# Reading a minibinder interface on a deazaflavin-dependent oxidoreductase

The surface covered by this binder combined hydrophobic loops, an exposed stretch of strand backbone, and helices bearing both nonpolar and polar side chains. It belonged to a nitroreductase family deazaflavin-dependent oxidoreductase from Chloroflexota.

Target sequence: MAKTHKVPLFVHLGNMLTLTLLRAGFKLVGPFIFFGNYPMYLLTVRGRKSGQPRTVALAIIERDGKRYVGSVYGIVDWVRNLRAAKEAILTRGRRTETVNVRELPQKEAALVLREDVKDGNPFARSYGVTADSSLEEFERTVLTHPIFLVESK

Starting minibinder, with 77 residues and three helices: MTKEEEQLAYAISFAKEAILDEEPSAQNLYMAHDILEMGLETKDPLIREYSKIMYKEWKEKYKEVEEYEKKKEEEEQ

Predicted complex (target, then binder):
């Protein structure tokens, strides 16, 4: 009867915290959310025509002490802007970091993406690949989904 | 609440911001879609229900962003 007027929110203590954050309109300027243990960053890059900063959220591949920016959704504006600027600001939680980037050659990008997909990249479907996809399929995929190596400035 | 559910709650908050963003961003909206699909499949009924609500709003925002991207692409030709 009066479930919504009593303990229901409290019965799910974790759910209460979730609802509180959502009701408060919590912004992703704090610790960035791990999506199935996959790190998420904010990337800020200047627009190639306007010069104005543009911020997007994206997954970053972390492997063997290196970080790579993958274009999960293909050639969208931030990819074009990053190709022109070759630098960006990465934000995770309260930490910001100015970085250079270098676009990987096709074969190197394919290997990076394949290993990440084998490790359980939650966006493999958006790339259009699976852990069982051939190396040739990965090589074709990265032609329209470039991958950038993050380099310190 | 499990660590996965906590992370998903934060991700859904990002999806809400992407939907409400006054400056369209195809990247953020596509990311929001992936997040909401995960929320629809979670075991937590509150997260599932909220994801359903946000998915309806996502669909409306997606139409707006898709039109914006088409217009911008035409201007760049």
């Amino acid at each position: 009867m009066a479930k919504t007027h009593k303990v229901p929110l409290f019965v799910h203590l974790g759910n209460m915290l979730t609802l509180t954050l959502l009701r408060a309109g919590f912004k992703l300027v704090g610790p960035f959310i791990f999506f199935g243990n996959y790190p998420m960053y904010l990337l800020t890059v200047r627009g190639r025509k306007s010069g104005q900063p543009r911020t997007v959220a994206l997954a970053i591949i972390e492997r063997d002490g290196k970080r790579y920016v993958g274009s999960v959704y293909g050639i969208v504006d931030w990819v074009r802007n990053l190709r022109a600027a070759k630098e960006a600001i990465l934000t995770r939680g309260r930490r910001t970091e100015t970085v250079n980037v270098r676009e990987l050659p096709q074969k190197e990008a394919a290997l990076v993406l394949r290993e990440d997909v084998k490790d359980g990249n939650p966006f493999a479907r958006s790339y259009g690949v699976t852990a069982d996809s051939s190396l040739e399929e990965f090589e074709r995929t990265v032609l329209t989904h470039p991958i950038f190596l993050v380099e310190s400035k | 609440m499990t660590k996965e559910e906590e992370q998903l709650a934060y991700a859904i908050s990002f999806a809400k911001e992407a939907i409400l963003d006054e400056e369209p961003s195809a990247q953020n909206l596509y990311m929001a879609h992936d997040i909401l699909e995960m929320g629809l499949e979670t075991k937590d009924p509150l997260i599932r229900e909220y994801s359903k609500i946000m998915y309806k709003e996502w669909k409306e925002k997606y139409k707006e962003v898709e039109e914006y991207e088409k217009k911008k692409e035409e201007e760049e030709q």

All structures were modeled, and every effect on binding was estimated from them without experimental testing. Each variant was built on and compared with the reference, the best design up to that point. Mutations always refer to the binder.

## Variant 1

The mutations p.Phe14Leu, p.Asp34His and p.Glu69Lys altered all three helices. Binder Phe14 had rested on target Ala57, while Asp34 had hydrogen-bonded to target Tyr73 and Ser126 and touched Phe123. Binder Glu69 had lain near the similarly charged target Asp77.

Computed binding went down sharply, and the binder could not be placed reliably. Histidine may have disrupted the carboxylate's hydrogen bonds, though its effect was not isolated.

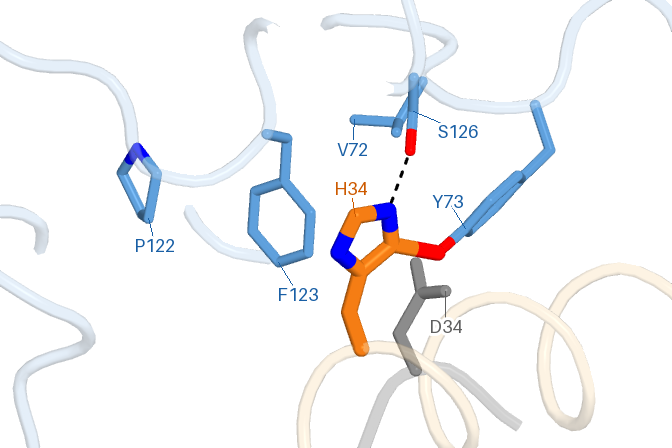
The p.Asp34His site, with the old side chain gray, the new one orange, and target residues including Tyr73, Phe123 and Ser126 blue. Only one of the repeated predictions is pictured each time, with dashes for its possible hydrogen bonds; some don't hold up in repeat predictions, and the text doesn't count them.

## Variant 2

This variant combined p.Tyr10Val, p.Gln27Trp and p.Ile35Tyr. Binder Tyr10 had contacted target Leu21 and Ile33, and Ile35 had met target Phe35. In helix 2, Gln27 had nestled among target Val56, Tyr73 and Trp78, hydrogen-bonding to Trp78 and the Ala57 backbone.

It was predicted to bind worse, and no dependable arrangement emerged. One plausible cause was that bulky tryptophan could not reproduce the bonds of glutamine's amide, which both donates and accepts.

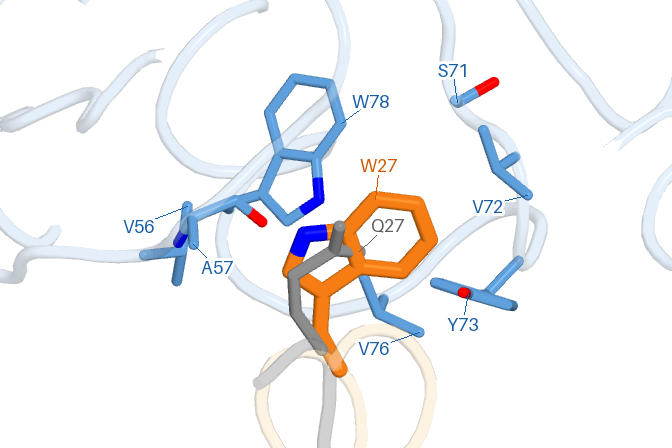
The p.Gln27Trp mutation near target Val56, Tyr73 and Trp78, with the variant overlaid on the earlier pose.

## Variant 3

Alone, p.Phe14Ile replaced the helix 1 ring that had lain against target Ala57.

The mutation was predicted to impair binding, and it left the binder's placement uncertain. Isoleucine is also hydrophobic, so the ring's reach or flat shape probably mattered.

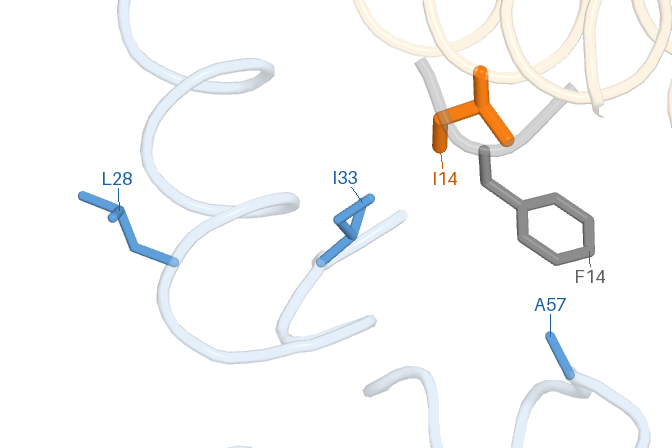
The p.Phe14Ile site beside target Leu28, Ile33 and Ala57.

## Variant 4

Here p.Tyr10Val and p.Tyr50Leu removed aromatic rings. Binder Tyr10 had touched target Leu21 and Ile33, and Tyr50, in helix 3, had touched target Leu22.

The pair was predicted to be harmless but offered no gain, and was not kept. Neither new residue held a consistent contact. The binder shifted, bringing Ala26 onto target Val76 and Glu69 into a salt bridge with target Arg80, which perhaps offset the losses.

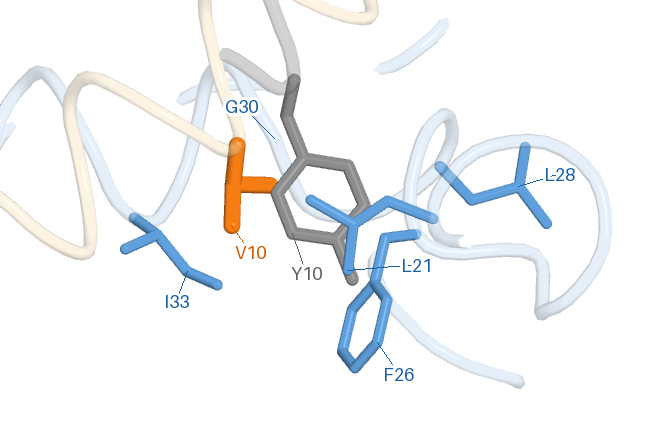
The p.Tyr10Val site with target Leu21, Leu28 and Ile33.

## Variant 5

Next came p.Gln7Leu, p.Phe14Ile and p.Gln27Met. Binder Gln7 had grazed the target loop around Phe34, Phe14 had covered target Ala57, and Gln27 had bonded to target Ala57 and Trp78.

The prediction was for much worse binding, with no trustworthy pose. The mutation at position 14 was already unfavorable alone, and losing the amide at 27 plausibly added to the damage.

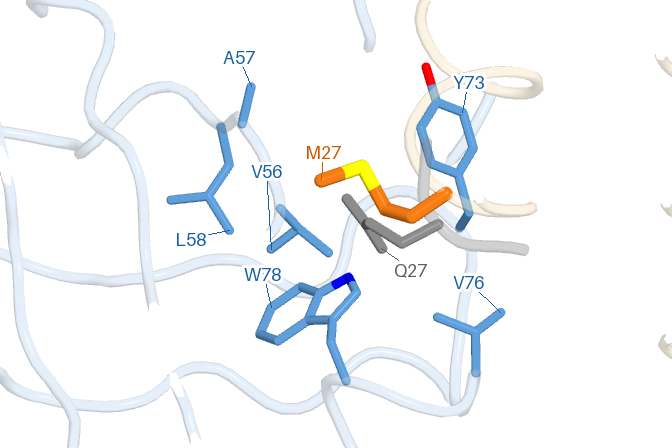
The p.Gln27Met site among target Val56, Ala57, Tyr73 and Trp78.

## Variant 6

The mutations were p.Tyr10Phe, p.Glu17Val and p.Gln27Glu. Binder Tyr10 had leaned on target Leu21 and Ile33, Glu17 had brushed target Phe26, and Gln27 had bonded to target Trp78 and the Ala57 backbone.

Together they were predicted to be harmful, and the complex was poorly defined. Glutamate matches glutamine's shape but cannot donate a hydrogen bond, and its charge is costly to bury. Either difference could have contributed.

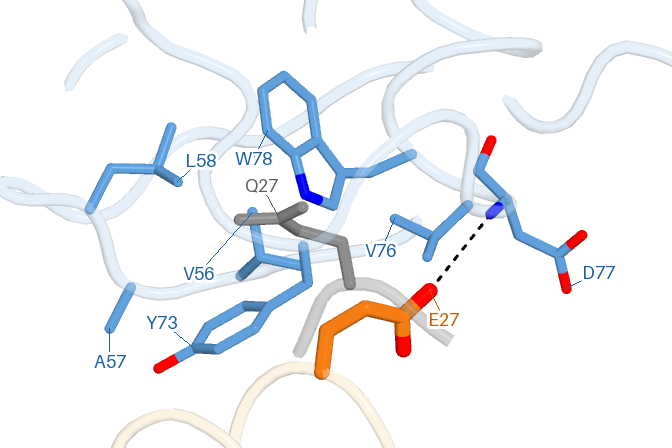
The p.Gln27Glu site near target Ala57, Asp77 and Trp78.

## Variant 7

With p.Asp34Glu, a helix 2 side chain grew by one methylene. The aspartate had sat against target Tyr73 and Phe123, hydrogen-bonding to Tyr73 and Ser126.

Computed binding went up, and this variant became the reference. Glutamate kept the hydrogen bonds and reached target Phe35. As the binder moved, its Ala26 met target Val76, Asn28 bonded to the target Thr55 backbone, and Leu46 met target Met16, although some contacts elsewhere lapsed. The extra length apparently allowed a better seating while preserving the carboxylate.

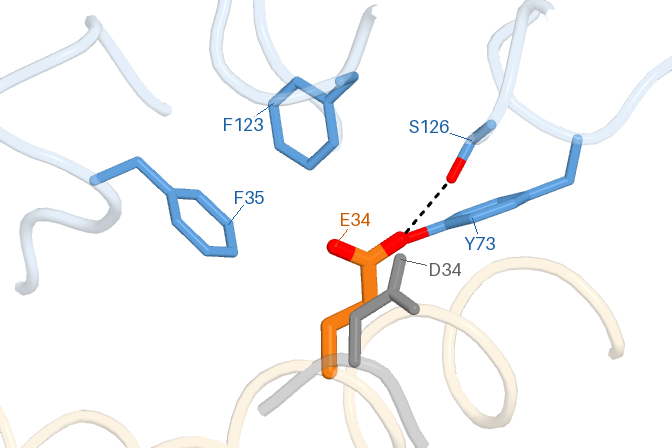
The p.Asp34Glu site with target Phe35, Tyr73, Phe123 and Ser126.

## Variant 8

Both p.Ser13Gly and p.Tyr50Val trimmed side chains. In the new reference, Ser13 had bonded to the target Leu28 backbone, and Tyr50 had lain on target Leu22 and Arg23.

Computed binding stayed about level, so the reference stood. The smaller residues made only glancing contacts. New bonds from binder Gln7 to the backbone of target Ile33 and Phe34 may have compensated.

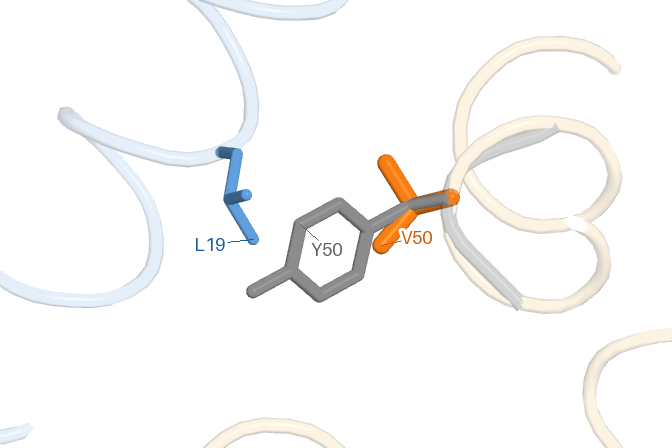
The p.Tyr50Val site near target Leu19, with the old binder superimposed on the new pose.

## Variant 9

This variant carried p.Gln27Leu, p.Glu34Val and p.Tyr50Trp. Binder Gln27 had bonded to target Ala57 and Trp78, Glu34 had bonded to target Tyr73 and Ser126, and Tyr50 had contacted target Leu22 and Arg23.

It was predicted to bind far worse and had no convincing placement. Leucine and valine side chains cannot hydrogen-bond, so losing both polar anchors was a likely cause.

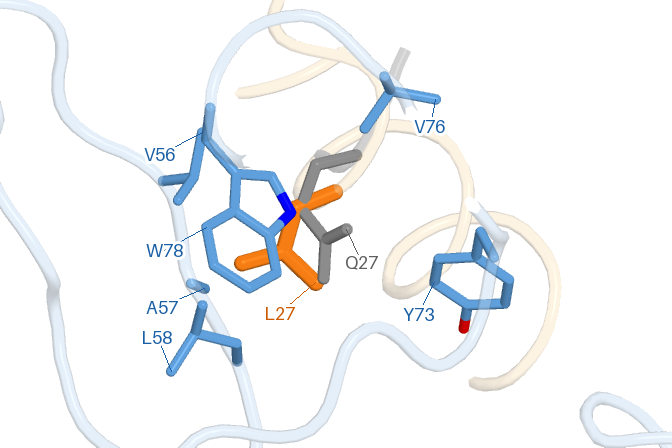
The p.Gln27Leu mutation near target Ala57, Tyr73 and Trp78, with the variant overlaid on the earlier pose.

## Variant 10

Here p.Met1Asn accompanied p.Ser13Val and p.Tyr30Ile. The binder's terminal Met1 had touched target Asn15, Ser13 had bonded to target Leu28, and Tyr30, in helix 2, had pressed against target Tyr73.

The set was predicted to impair binding severely. Without a reliable pose, crowding at position 13 and lost aromatic packing at 30 remained only possibilities.

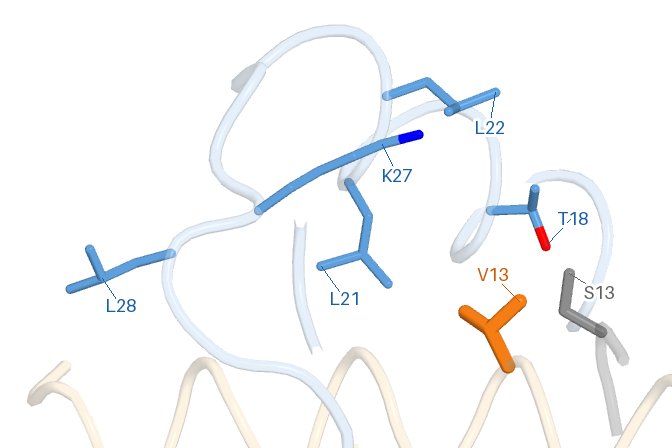
The p.Ser13Val site beside target Leu21, Leu22 and Leu28.

## Variant 11

Near the end of helix 3, p.Glu75Pro replaced a residue that had no lasting contact with the target.

Computed binding went down. Proline made no steady contact either, but the binder shifted and lost packing against target Met16, Leu19 and Lys27, despite a new salt bridge from its Lys72 to target Asp77. Proline's tendency to break helices may have acted indirectly.

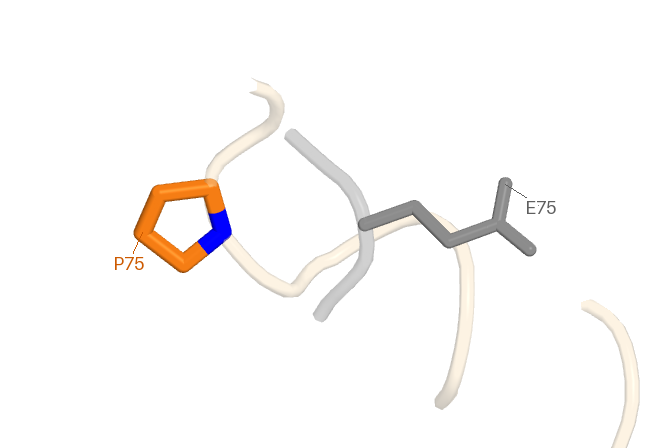
The p.Glu75Pro site, with the old binder superimposed on the new pose and no target residue near enough to draw.

## Variant 12

In helix 1, p.Ala11Met enlarged a small residue that had touched target Phe34.

The mutation was predicted to be harmless, with no clear benefit, and was not retained. Methionine reached both target Phe34 and Phe35, but the binder moved and lost packing against target Met16, Leu19 and Lys27. Gains and losses seemingly canceled.

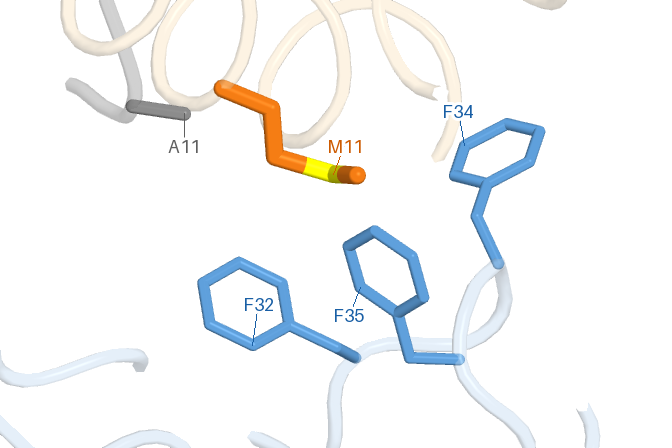
The p.Ala11Met site against target Phe32, Phe34 and Phe35.

## Variant 13

The mutations p.Glu34Gln, p.Tyr50Phe and p.Glu73Asp came together. Binder Glu34 had bonded to target Tyr73 and Ser126 while touching Phe35 and Phe123. Binder Tyr50 had covered target Leu22 and Arg23, and Glu73 had skimmed target Arg80.

This variant was predicted to bind worse. Binder Gln34 kept only the bond to target Tyr73, and Phe50 scarcely reached target Leu19. These losses presumably outweighed a new salt bridge between binder Asp73 and target Arg80.

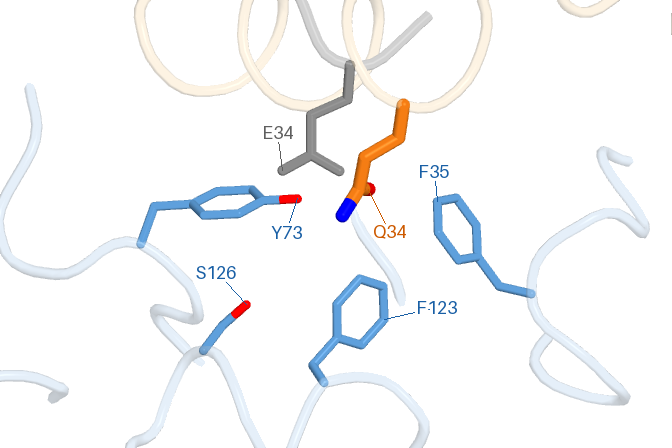
The p.Glu34Gln site with target Phe35, Tyr73, Phe123 and Ser126.

## Variant 14

This variant joined p.Ala26Trp, p.Gln27Phe and p.Tyr50Glu. Binder Ala26 had sat on target Val76, Gln27 had bonded to target Ala57 and Trp78, and Tyr50 had met target Leu22 and Arg23.

Computed binding went down steeply, leaving no credible pose. Adjacent large rings may have overfilled the space beside the target strand while removing the amide's bonds.

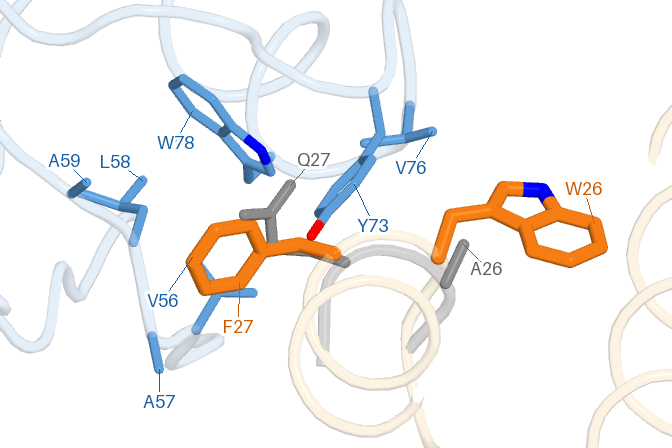
The p.Gln27Phe and p.Ala26Trp mutations near target Val56, Val76 and Trp78, with the variant overlaid on the earlier pose.

## Variant 15

Here p.Glu23Ile was paired with p.Tyr50Glu. Glu23, in a binder loop, had formed a salt bridge with target Arg54, and Tyr50 had rested on target Leu22 and Arg23.

The pair was predicted to be harmful. Binder Ile23 only grazed target Arg54, and in a shifted pose Glu50 touched target Val11 and bonded to Asn15. Binder Glu34 also lost its bond to target Tyr73, which, along with the missing salt bridge, could explain the decline.

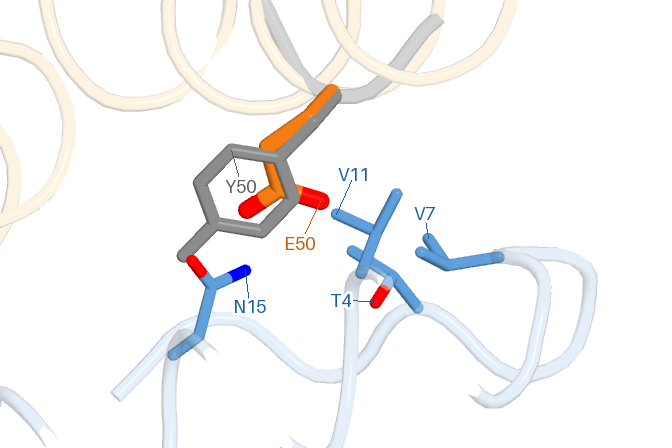
The p.Tyr50Glu site near target Val11 and Asn15, with the old binder superimposed on the new pose.

## Variant 16

The mutations were p.Ser25Glu, in the loop before helix 2, and p.Ile47Leu, in helix 3. Binder Ser25 had lightly touched target Val56, and Ile47 had leaned on target Leu19.

They were predicted to improve binding, and both entered the reference. Binder Glu25 lay along target Arg54 and Val56 and formed a salt bridge with the arginine, despite the nearby negative charge of target Asp77. Binder Leu47 merely brushed target Leu19, so the new charge pair was the likelier contributor, though neither mutation was tested alone.

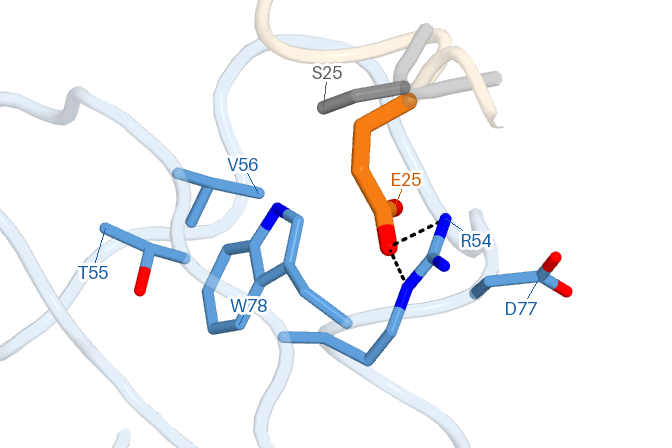
The p.Ser25Glu site beside target Arg54, Val56 and Asp77.

## Variant 17

Near the binder's C-terminus, p.Glu76Ala removed a carboxylate that had formed a salt bridge with target Arg80.

Computed binding was essentially unchanged, and the reference remained. Alanine made no persistent contact. The bridge was probably worth little, as is common where water competes for charged groups.

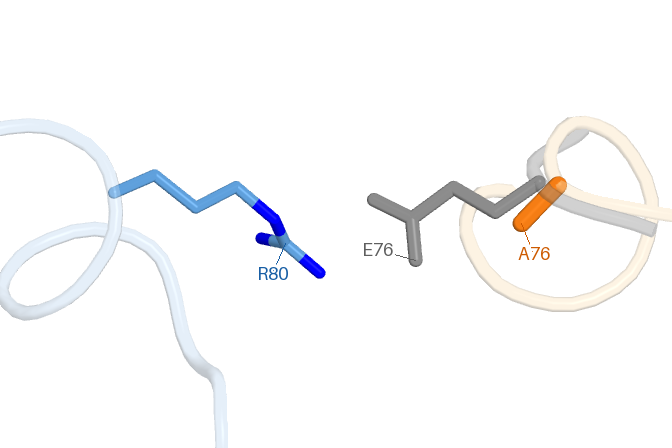
The p.Glu76Ala site with target Arg80.

## Variant 18

This variant combined p.Glu34Asp, restoring the starting residue, with p.Pro45Tyr and p.Glu69His in helix 3. Binder Glu34 had touched target Phe35, Tyr73 and Phe123, by now bonding only to Tyr73. Binder Pro45 had lacked a steady contact, and Glu69 had grazed target Val76.

The combination was predicted to be helpful and became the reference. Binder Asp34 bonded to both target Tyr73 and Ser126. With a shift in pose, binder Gln7 and Leu8 met target Phe35, and Gln7 bonded to the target Gly36 backbone. Neither new helix 3 residue engaged the target consistently, although removing proline might have steadied that helix. Since variant 7 had favored glutamate, the preferred length at 34 may have depended on context, or the other mutations may have supplied the gain.

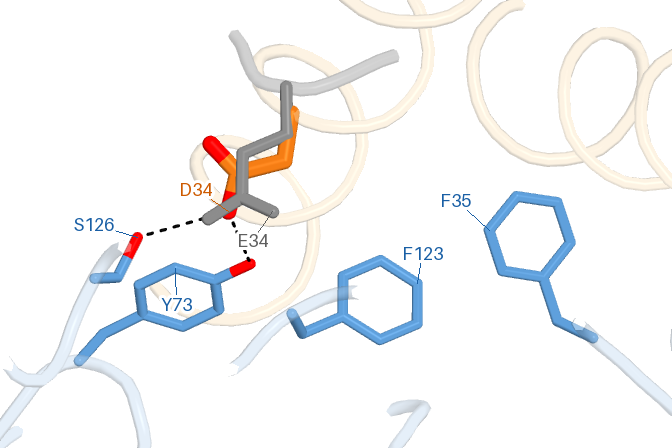
The p.Glu34Asp site with target Phe35, Tyr73, Phe123 and Ser126.

## Variant 19

Here p.Tyr10Phe came with p.Met31Ile. Binder Tyr10 had stretched along the target loop from Leu28 to Phe32. In helix 2, Met31 had reached among target Met40, Ala57, Leu58, Tyr73 and Phe123.

The variant was predicted to bind much worse. The pose shifted, binder Phe10 retained only target Phe32, and Ile31 lost target Ala57 and Leu58. Short, branched isoleucine probably filled the pocket less well than flexible methionine, but the missing tyrosine hydroxyl could also have mattered.

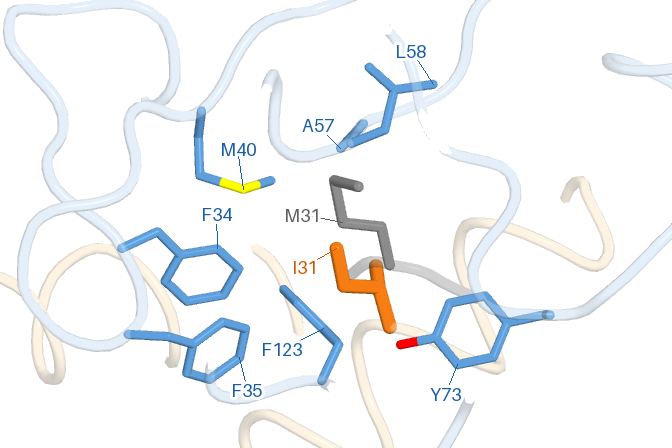
The p.Met31Ile site among target Met40, Ala57, Leu58, Tyr73 and Phe123.

## What the target wanted

Variant 18 ranked highest and was predicted to bind far better than the start, from which it differed by p.Ser25Glu, p.Pro45Tyr, p.Ile47Leu and p.Glu69His.

Final sequence: MTKEEEQLAYAISFAKEAILDEEPEAQNLYMAHDILEMGLETKDYLLREYSKIMYKEWKEKYKEVEEYHKKKEEEEQ

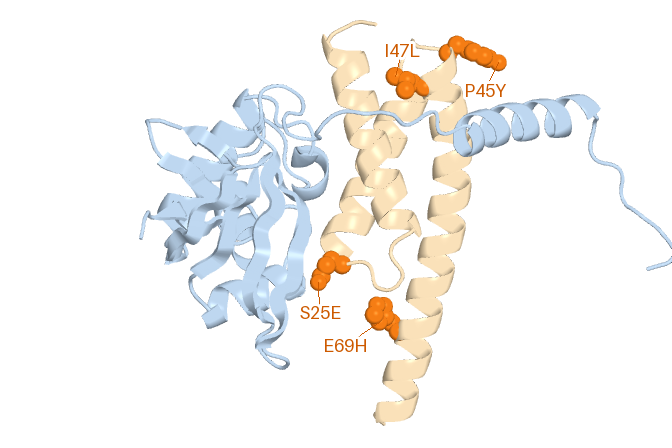
The final complex, with the target pale blue, the binder pale orange, and side chains that differ from the start as orange spheres.

The predictions favored an interface centered on binder helix 2. They pointed to a glutamine at 27 for target Trp78 and the Ala57 backbone, a flexible hydrophobic side chain at 31, and a carboxylate of either length at 34 for target Tyr73 and Ser126. Binder Asn28 added a bond to the strand backbone, while binder Tyr30, Ile35 and Met38 covered target aromatic rings.

Around that core, the models favored a ring at binder position 14, helix 1 packing along the target's phenylalanine-rich loop, and acidic residues at 23 and 25 near target Arg54. Binder positions 11, 50 and 76 tolerated some substitution, as did 10 in the starting design.

The predictions argued against replacing binder Gln27, removing the charge at 34, placing isoleucine at 14 or 31, or putting proline late in helix 3. The lessons at 14 and 75 came from single mutations, whereas most others rested on combinations and were less certain.